Antibody Design Against a Lactococcus DUF771 Protein

The surface this antibody covers on the Lactococcus DUF771 domain-containing protein is a glutamate-rich loop, together with nearby hydrophobic side chains and parts of neighboring helices.

The target sequence is: MEQQMLTAQVTLVIPEDKVLIDKVEYQELKKSHLVTIDSMQEFCSYAGWSPDTMTKILLKPSIRNSIDIERNEEGWAYYGLGQGNHWWFLAEQAMDFIKNDLKKYIGK

The starting Fv is: VH: QVQLQQSGPELVKPGASVKISCKASGYVFPYSHASWVKQRPGEGPEWIGRIYLPKGDTSSTGKFKDKATLTADKSSNTAYIHLSSLTSEDSAVYFCARWDNVLNRSYWGQGTTLTVSS VL: DIQMTQSPASLSASVGEAVTITCRLSENANNYLAWYQQKQGKSPQLLVYRASKLAEGVPSRFSGSGSGTQFSLKINSLQPEDFGTYYCQHTLGDIQTFGGGTKLEIK

Structure prediction before any mutation:
Amino acid sequence: MEQQMLTAQVTLVIPEDKVLIDKVEYQELKKSHLVTIDSMQEFCSYAGWSPDTMTKILLKPSIRNSIDIERNEEGWAYYGLGQGNHWWFLAEQAMDFIKNDLKKYIGK
Amino acid sequence: QVQLQQSGPELVKPGASVKISCKASGYVFPYSHASWVKQRPGEGPEWIGRIYLPKGDTSSTGKFKDKATLTADKSSNTAYIHLSSLTSEDSAVYFCARWDNVLNRSYWGQGTTLTVSS
Amino acid sequence: DIQMTQSPASLSASVGEAVTITCRLSENANNYLAWYQQKQGKSPQLLVYRASKLAEGVPSRFSGSGSGTQFSLKINSLQPEDFGTYYCQHTLGDIQTFGGGTKLEIK
Repeated sequence: MEQQMLTAQVTLVIPEDKVLIDKVEYQELKKSHLVTIDSMQEFCSYAGWSPDTMTKILLKPSIRNSIDIERNEEGWAYYGLGQGNHWWFLAEQAMDFIKNDLKKYIGK
Repeated sequence: QVQLQQSGPELVKPGASVKISCKASGYVFPYSHASWVKQRPGEGPEWIGRIYLPKGDTSSTGKFKDKATLTADKSSNTAYIHLSSLTSEDSAVYFCARWDNVLNRSYWGQGTTLTVSS
Repeated sequence: DIQMTQSPASLSASVGEAVTITCRLSENANNYLAWYQQKQGKSPQLLVYRASKLAEGVPSRFSGSGSGTQFSLKINSLQPEDFGTYYCQHTLGDIQTFGGGTKLEIK
């Protein structure tokens, strides 16, 4: 049977002494089959932000044109807008965004 | 491990059409794009366009909008480029390429040589 | 479409030297800029993606830098296998283009 899409949903427990975006730990996460973050709620749980706030940030054109998987070949966010669609994210890039980019959008 | 296998070289007459295939072997993350690139002898690569494989949506430069039509067959993991109304300026090597946004890897086909000769 | 100016168009250097190739864009591409190496008769091979991230298997003597509209590829301590043609490509958005190329030849 051909598969149209491979989706793996794995709950990741991150040890307190590990940096989530450490490249070595990322490769170990790939071995544990964590490929996607399967909802805005889950994404926000890692960021510590509300879904409403996160959605407003991700809809900014400067961000969306970079991260939307349908708009940028190297994108990593699937925008769950409209009927029958839900947000999901490629885990490596999403966690890197939380660590390195998200704070740029919380005004100073 | 992903490999992209393109169809073989084509020798055609002006005015004809040709369809070049690009088959991916191995697992490819389905939410991805396939791109096509033209390269004439002694010149740099020229980006033609891409297709978003889940929906079949395409984008291409204006230069190729009426020259090239991109399609895909998800069941066979094959992308296609159809080139129409061929002239000698269409003689080139045509590459397909894919980006794996899970592994951050670029895969390129071996290229397909198209020769348009009277 | 983002216009790309790659310089120099050609470059001669000796094994062991360091070289820098630049790519300037007409519009901001953030960090979505890739560098490729192409050998005669072969398909392009990815060296750097996202401006500064080294592709798998690429030697550490290669490095990319820059953001926005100006980007560089640096090759430290050139090796015989490094001679060939180098291209930048922006990878942001619907339309992607390549730079004109830099031919790197042995001096």

Antibody residues carry the prefix VH or VL and are numbered sequentially along each chain; residues without a prefix belong to the target. All structures, and all verdicts on whether binding improves, declines or holds, come from computation rather than measurement. Each round makes replacements in the template, the best design so far, and is compared with it.

What follows from VH Arg50 to Lys with VH Asn101 to Tyr? The design is predicted to bind better and becomes the template. VH Lys50 preserves the hydrogen bond to the Arg71 backbone. VH Tyr101 keeps contact with Gly75 and Leu90, gives up a backbone bond to Gln93, and adds packing against Ile69 and Gly75 and a hydrogen bond to the Erich loop's backbone at Glu73. A hydroxyl-bearing ring plausibly suits this mix of greasy side chains and exposed backbone, though the pose also shifts and neither replacement is isolated.

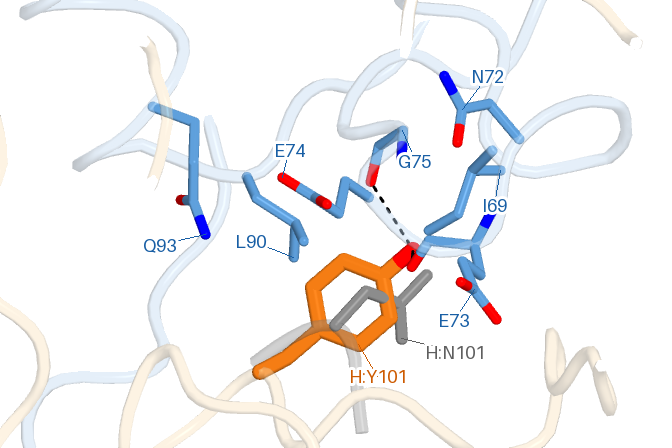
VH Asn101 to Tyr, with the old side chain gray, the new one orange, and target residues including Ile69, Glu73, Gly75 and Leu90 blue. In every panel, a dashed line is a polar contact in that particular model; the text counts only contacts that most of the models share.

How does VH Tyr52 to Asn fare alongside VH Val102 to Gln? It is far inferior by the score, so the template stands. VH Tyr52 lay against Glu70 and hydrogen-bonded to it, whereas the shorter Asn hardly reaches it. VH Gln102 stays on Leu34 and exchanges Lys31 for Ser32. The lost hold on Glu70 is a likely contributor.

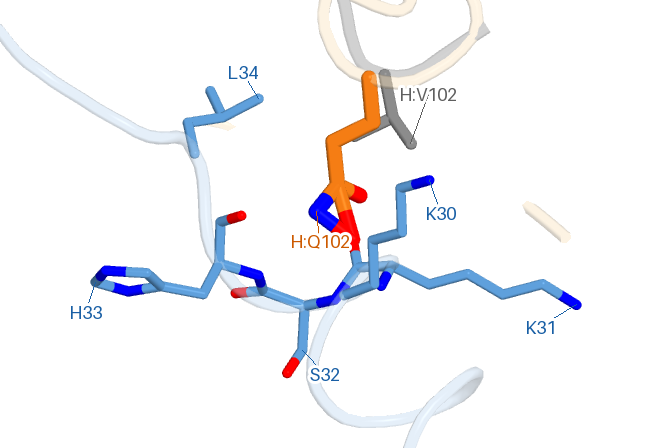
VH Val102 to Gln beside Lys31, Ser32 and Leu34.

What about VL Asn31 to Ser with VL Leu92 to Asn? Predicted binding improves, and both enter the template. VL Ser31 drops a faint contact with Asp101, while VL Asn92 only grazes Asn65, Ser66 and Asn72. These contacts explain little. The benefit may be indirect, since VL Tyr32 now rests against Glu74 and hydrogen-bonds to Trp76.

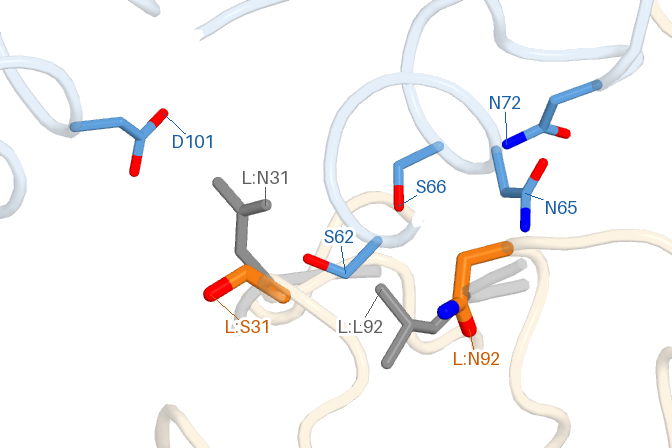
VL Leu92 to Asn and VL Asn31 to Ser, with Asn65, Ser66, Asn72 and Asp101.

What happens with VH Tyr101 to Asn and VL Gly93 to Ser? This pair is predicted to bind worse and is dropped. VH Asn101 recovers the Gln93 bond but loses the ring's contacts with Ile69 and the Glu73 backbone. VL Ser93 loses glycine's backbone-to-backbone hydrogen bond with Asn65. Either loss could matter.

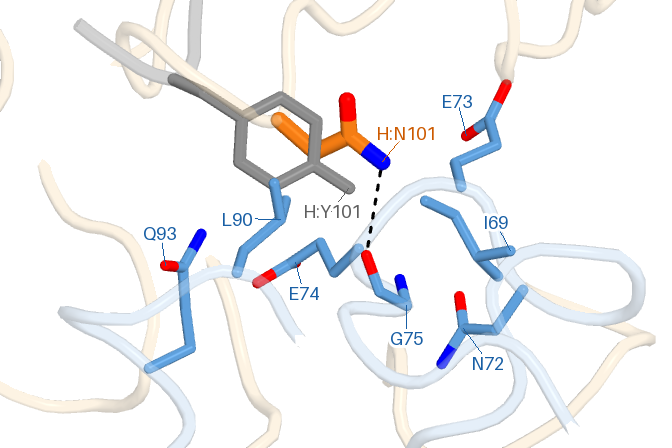
VH Tyr101 to Asn among Ile69, Glu73, Gly75, Leu90 and Gln93.

Where do VH His33 to Phe and VL Gln96 to Arg lead? The score is about level, and neither is kept. VL Arg96 forms salt bridges with Glu73 and Glu74 and a hydrogen bond to Asn72, where Gln made only glancing contact. VH Phe33 covers the loop but cannot reproduce histidine's hydrogen bond to the Glu70 backbone, and VL Thr91 loses its bond to Glu74. Gains and losses may cancel.

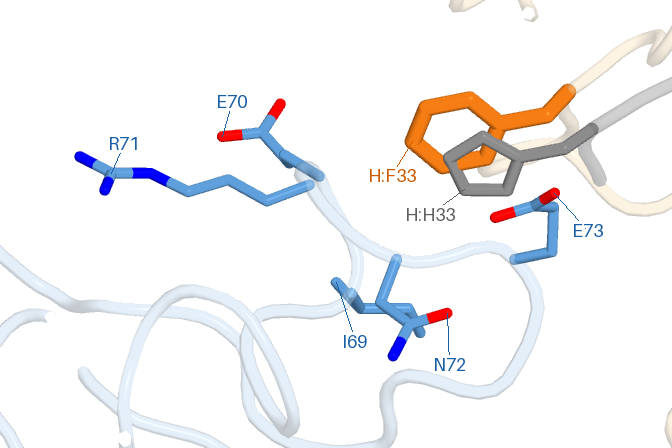
VH His33 to Phe against Glu70, Arg71, Asn72 and Glu73.

How do VH Tyr101 to Thr and VL Tyr32 to Trp compare with the template? They are inferior by the score and are set aside. VH Thr101 still reaches Ile69 and Leu90, but bonds to the backbone of Glu74 instead of Glu73. VL Trp32 keeps the packing on Ser66 and Glu74 without the hydrogen bond to Trp76. Both tyrosines may place their polar groups more suitably.

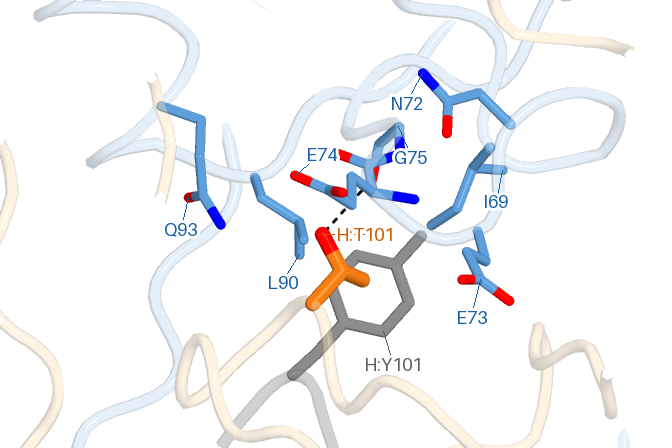
VH Tyr101 to Thr near Ile69, Glu74, Gly75 and Leu90.

What is the effect of VH His33 to Lys with VH Tyr101 to Val? Predicted binding is worse, leaving the template unchanged. VH Lys33 keeps similar packing, while its hydrogen bond moves from the backbone of Glu70 to that of Ile69. VH Val101 touches Glu74 and Leu90, but its nonpolar side chain cannot bond to the Glu73 and Gly75 backbone, which may be part of the cost.

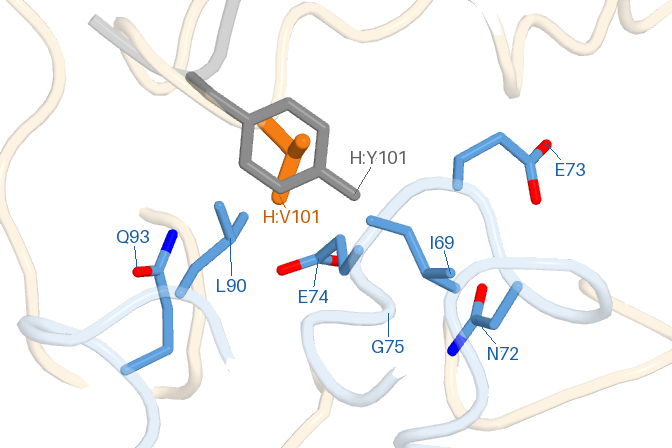
VH Tyr101 to Val near Glu73, Glu74, Gly75 and Leu90.

What if a round combines VH Phe29 to Tyr with the framework replacement VL Tyr49 to Asn? The result is predicted to bind worse and is discarded. VH Phe29 nestled against Leu34, Ile69 and Leu90, whereas Tyr only skims the latter two, suggesting that a hydroxyl sits poorly in this hydrophobic patch. VL Asn49 gains a hydrogen bond to Glu74, but VH His33 and VH Ser35 lose theirs to the loop.

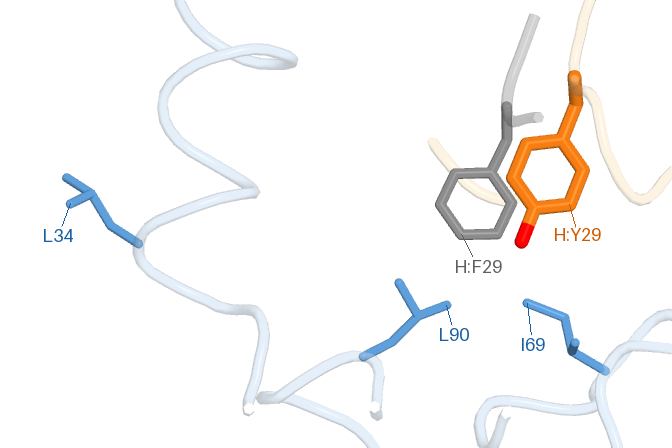
VH Phe29 to Tyr facing Leu34, Ile69 and Leu90.

What comes of VH Tyr52 to Phe with VL Asn92 to Leu? By the score it is inferior, and the template stays. VH Phe52 lies against Ile69 and Glu70 but has no hydroxyl to bond with Glu70. VL Leu92 adds packing on Asn65 and Ser66, yet the bond from VL Tyr32 to Trp76 disappears. Extra nonpolar contact seems not to repay the lost hydrogen bonds.

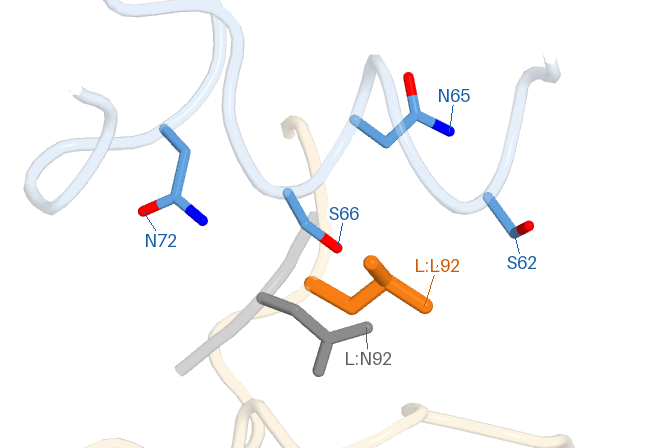
VL Asn92 to Leu beside Ser62, Asn65, Ser66 and Asn72.

How does the design respond to VH Tyr52 to Ile and VL Tyr32 to Arg? It is predicted to bind far worse, and neither replacement is adopted. The tyrosines contacted Glu70 from VH and Ser66, Glu74 and Trp76 from VL. The variant cannot be placed reliably on the target, so there are no new contacts to interpret.

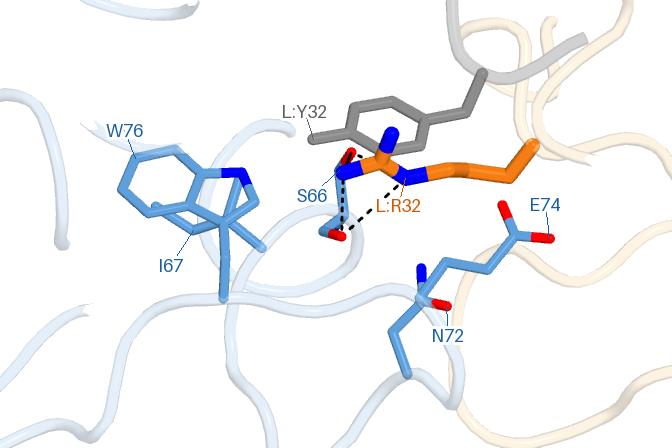
VL Tyr32 to Arg, shown with Ser66, Glu74 and Trp76.

What do VL Ser31 to Asn and VL Gln96 to Arg do together? They are superior by the score and join the template. The restored VL Asn31 hydrogen-bonds to Asp101, where Ser had no lasting contact. VL Arg96 again bonds to Asn72 and pairs its positive charge with Glu73 and Glu74. Its earlier level result could mean that VH Phe33 offset a benefit, or that VL Asn31 supplies much of this one.

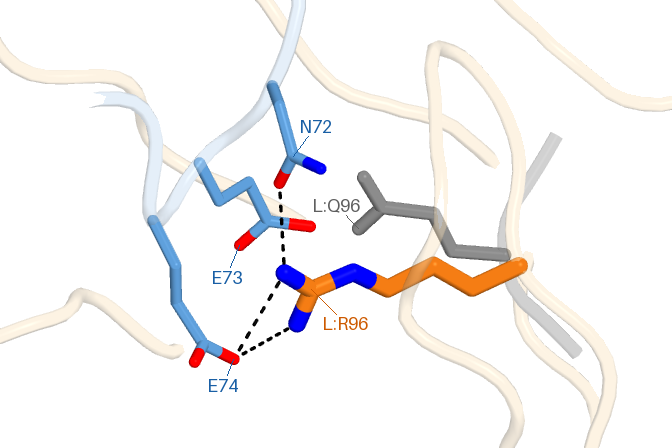
VL Gln96 to Arg with Asn72, Glu73 and Glu74.

What results from VH Val102 to Asn with VL Gly93 to Asp? Predicted binding is essentially unchanged, and so is the template. VH Asn102 leans on Leu34 as Val did. VL Asp93 loses the backbone bond to Asn65, perhaps offset by a new one from the VL Asn92 backbone to Ser66.

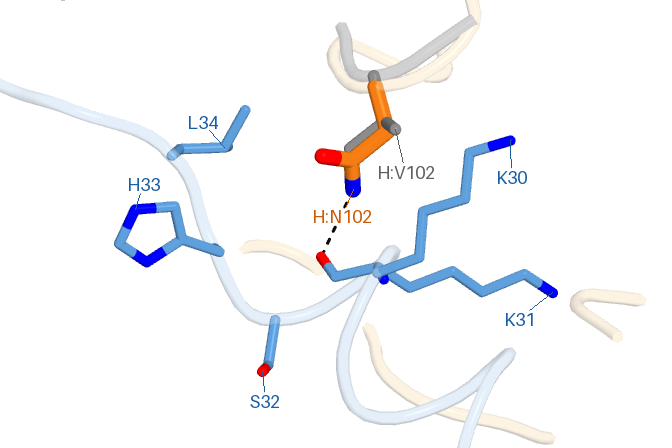
VH Val102 to Asn beside Lys31 and Leu34.

How about VL Gly93 to Ser with VL Asp94 to Tyr? The pair roughly ties with the template and is not carried forward. The backbone bond to Asn65 goes again, while VL Tyr94 lies along Asn65 and Arg71 and hydrogen-bonds to Arg71, which Asp scarcely reached. Tolerance of VL Ser93 here hints that VH Asn101 was the costlier half of their earlier pairing.

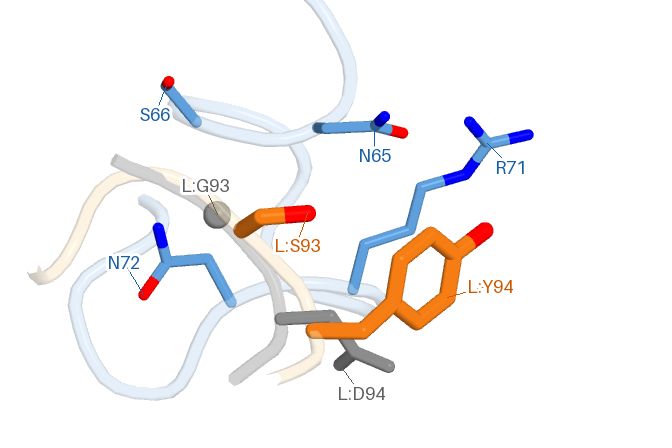
VL Gly93 to Ser and VL Asp94 to Tyr, with Asn65, Ser66, Arg71 and Asn72.

What follows VH Tyr101 to Arg with VL Thr91 to Ile? The variant is predicted to bind worse and is not retained. VH Arg101 keeps the bonds to the Glu73 and Gly75 backbone and adds others, and VL Ile91 adds packing on Glu73 and Glu74. The tyrosine's contact with Leu34 and the VL Gly93 bond to Asn65 are lost, but the contacts do not clearly explain the decline.

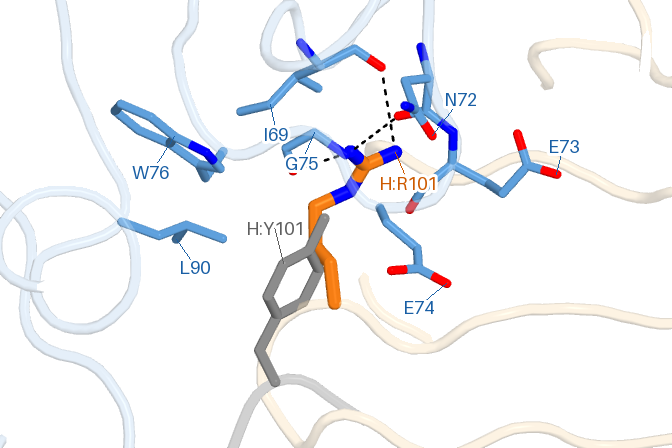
VH Tyr101 to Arg among Ile69, Asn72, Glu73, Gly75 and Leu90.

How do VH Tyr27 to Thr and VH Ser35 to Lys fare? They are far inferior by the score, and the template holds. VH Thr27 loses the ring's contact with Lys31. VH Lys35 turns a hydrogen bond to Glu73 into a salt bridge, but VH Lys50 and VL Arg96 no longer rest on Glu73, and VL Arg96 loses its bridge to Glu74. Another long cation may crowd a site that is already served.

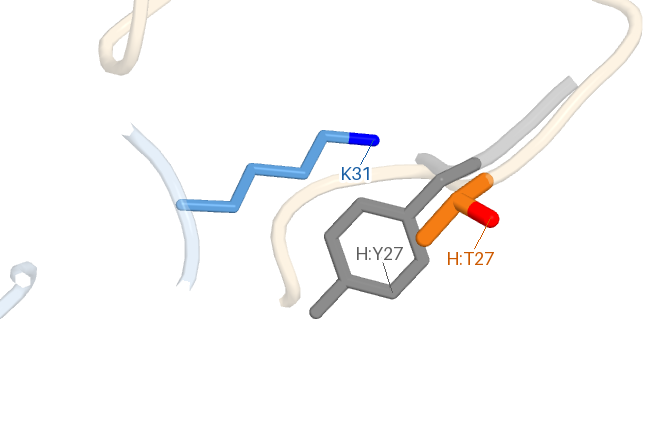
VH Tyr27 to Thr near Lys31, with the old binder laid onto the new pose.

The best design carries VH Arg50 to Lys, VH Asn101 to Tyr, VL Leu92 to Asn and VL Gln96 to Arg. It is predicted to bind far better than the start, with a confidently modelled interface.

Its sequence is: VH: QVQLQQSGPELVKPGASVKISCKASGYVFPYSHASWVKQRPGEGPEWIGKIYLPKGDTSSTGKFKDKATLTADKSSNTAYIHLSSLTSEDSAVYFCARWDYVLNRSYWGQGTTLTVSS VL: DIQMTQSPASLSASVGEAVTITCRLSENANNYLAWYQQKQGKSPQLLVYRASKLAEGVPSRFSGSGSGTQFSLKINSLQPEDFGTYYCQHTNGDIRTFGGGTKLEIK

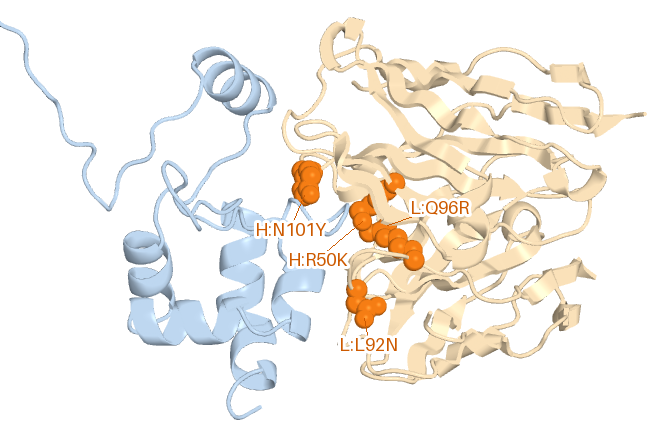
The whole final complex, with the target pale blue, the binder pale orange and side chains that differ from the start as orange spheres.

The predictions favor a binder that surrounds the loop from Ile69 to Gly75, although paired replacements leave individual preferences as inferences. Positive side chains meet the acids: VL Arg96 at Glu73 and Glu74, VH Lys50 at Glu73, VH Lys55 at Glu70 and, beyond the loop, VL Arg50 and VL Lys53 at Asp96. Tyrosine is favored at VH 101, VH 52 and VL 32, where it offers both a ring and a hydroxyl, though only the first hydrogen-bonds in the final model. VH Phe29 and VH Tyr31 cover the hydrophobic patch around Ile69, while polar VH His33, VH Ser35 and VL Asn31 supply hydrogen bonds. Asn appears preferable to Leu at VL 92, and VL 93 and VL 94 seem more forgiving.

The predictions argue against removing those tyrosines, adding a hydroxyl at VH 29 or putting a long cation at VH 35. They favor new contacts that fit alongside the existing ones, rather than more contacts for their own sake.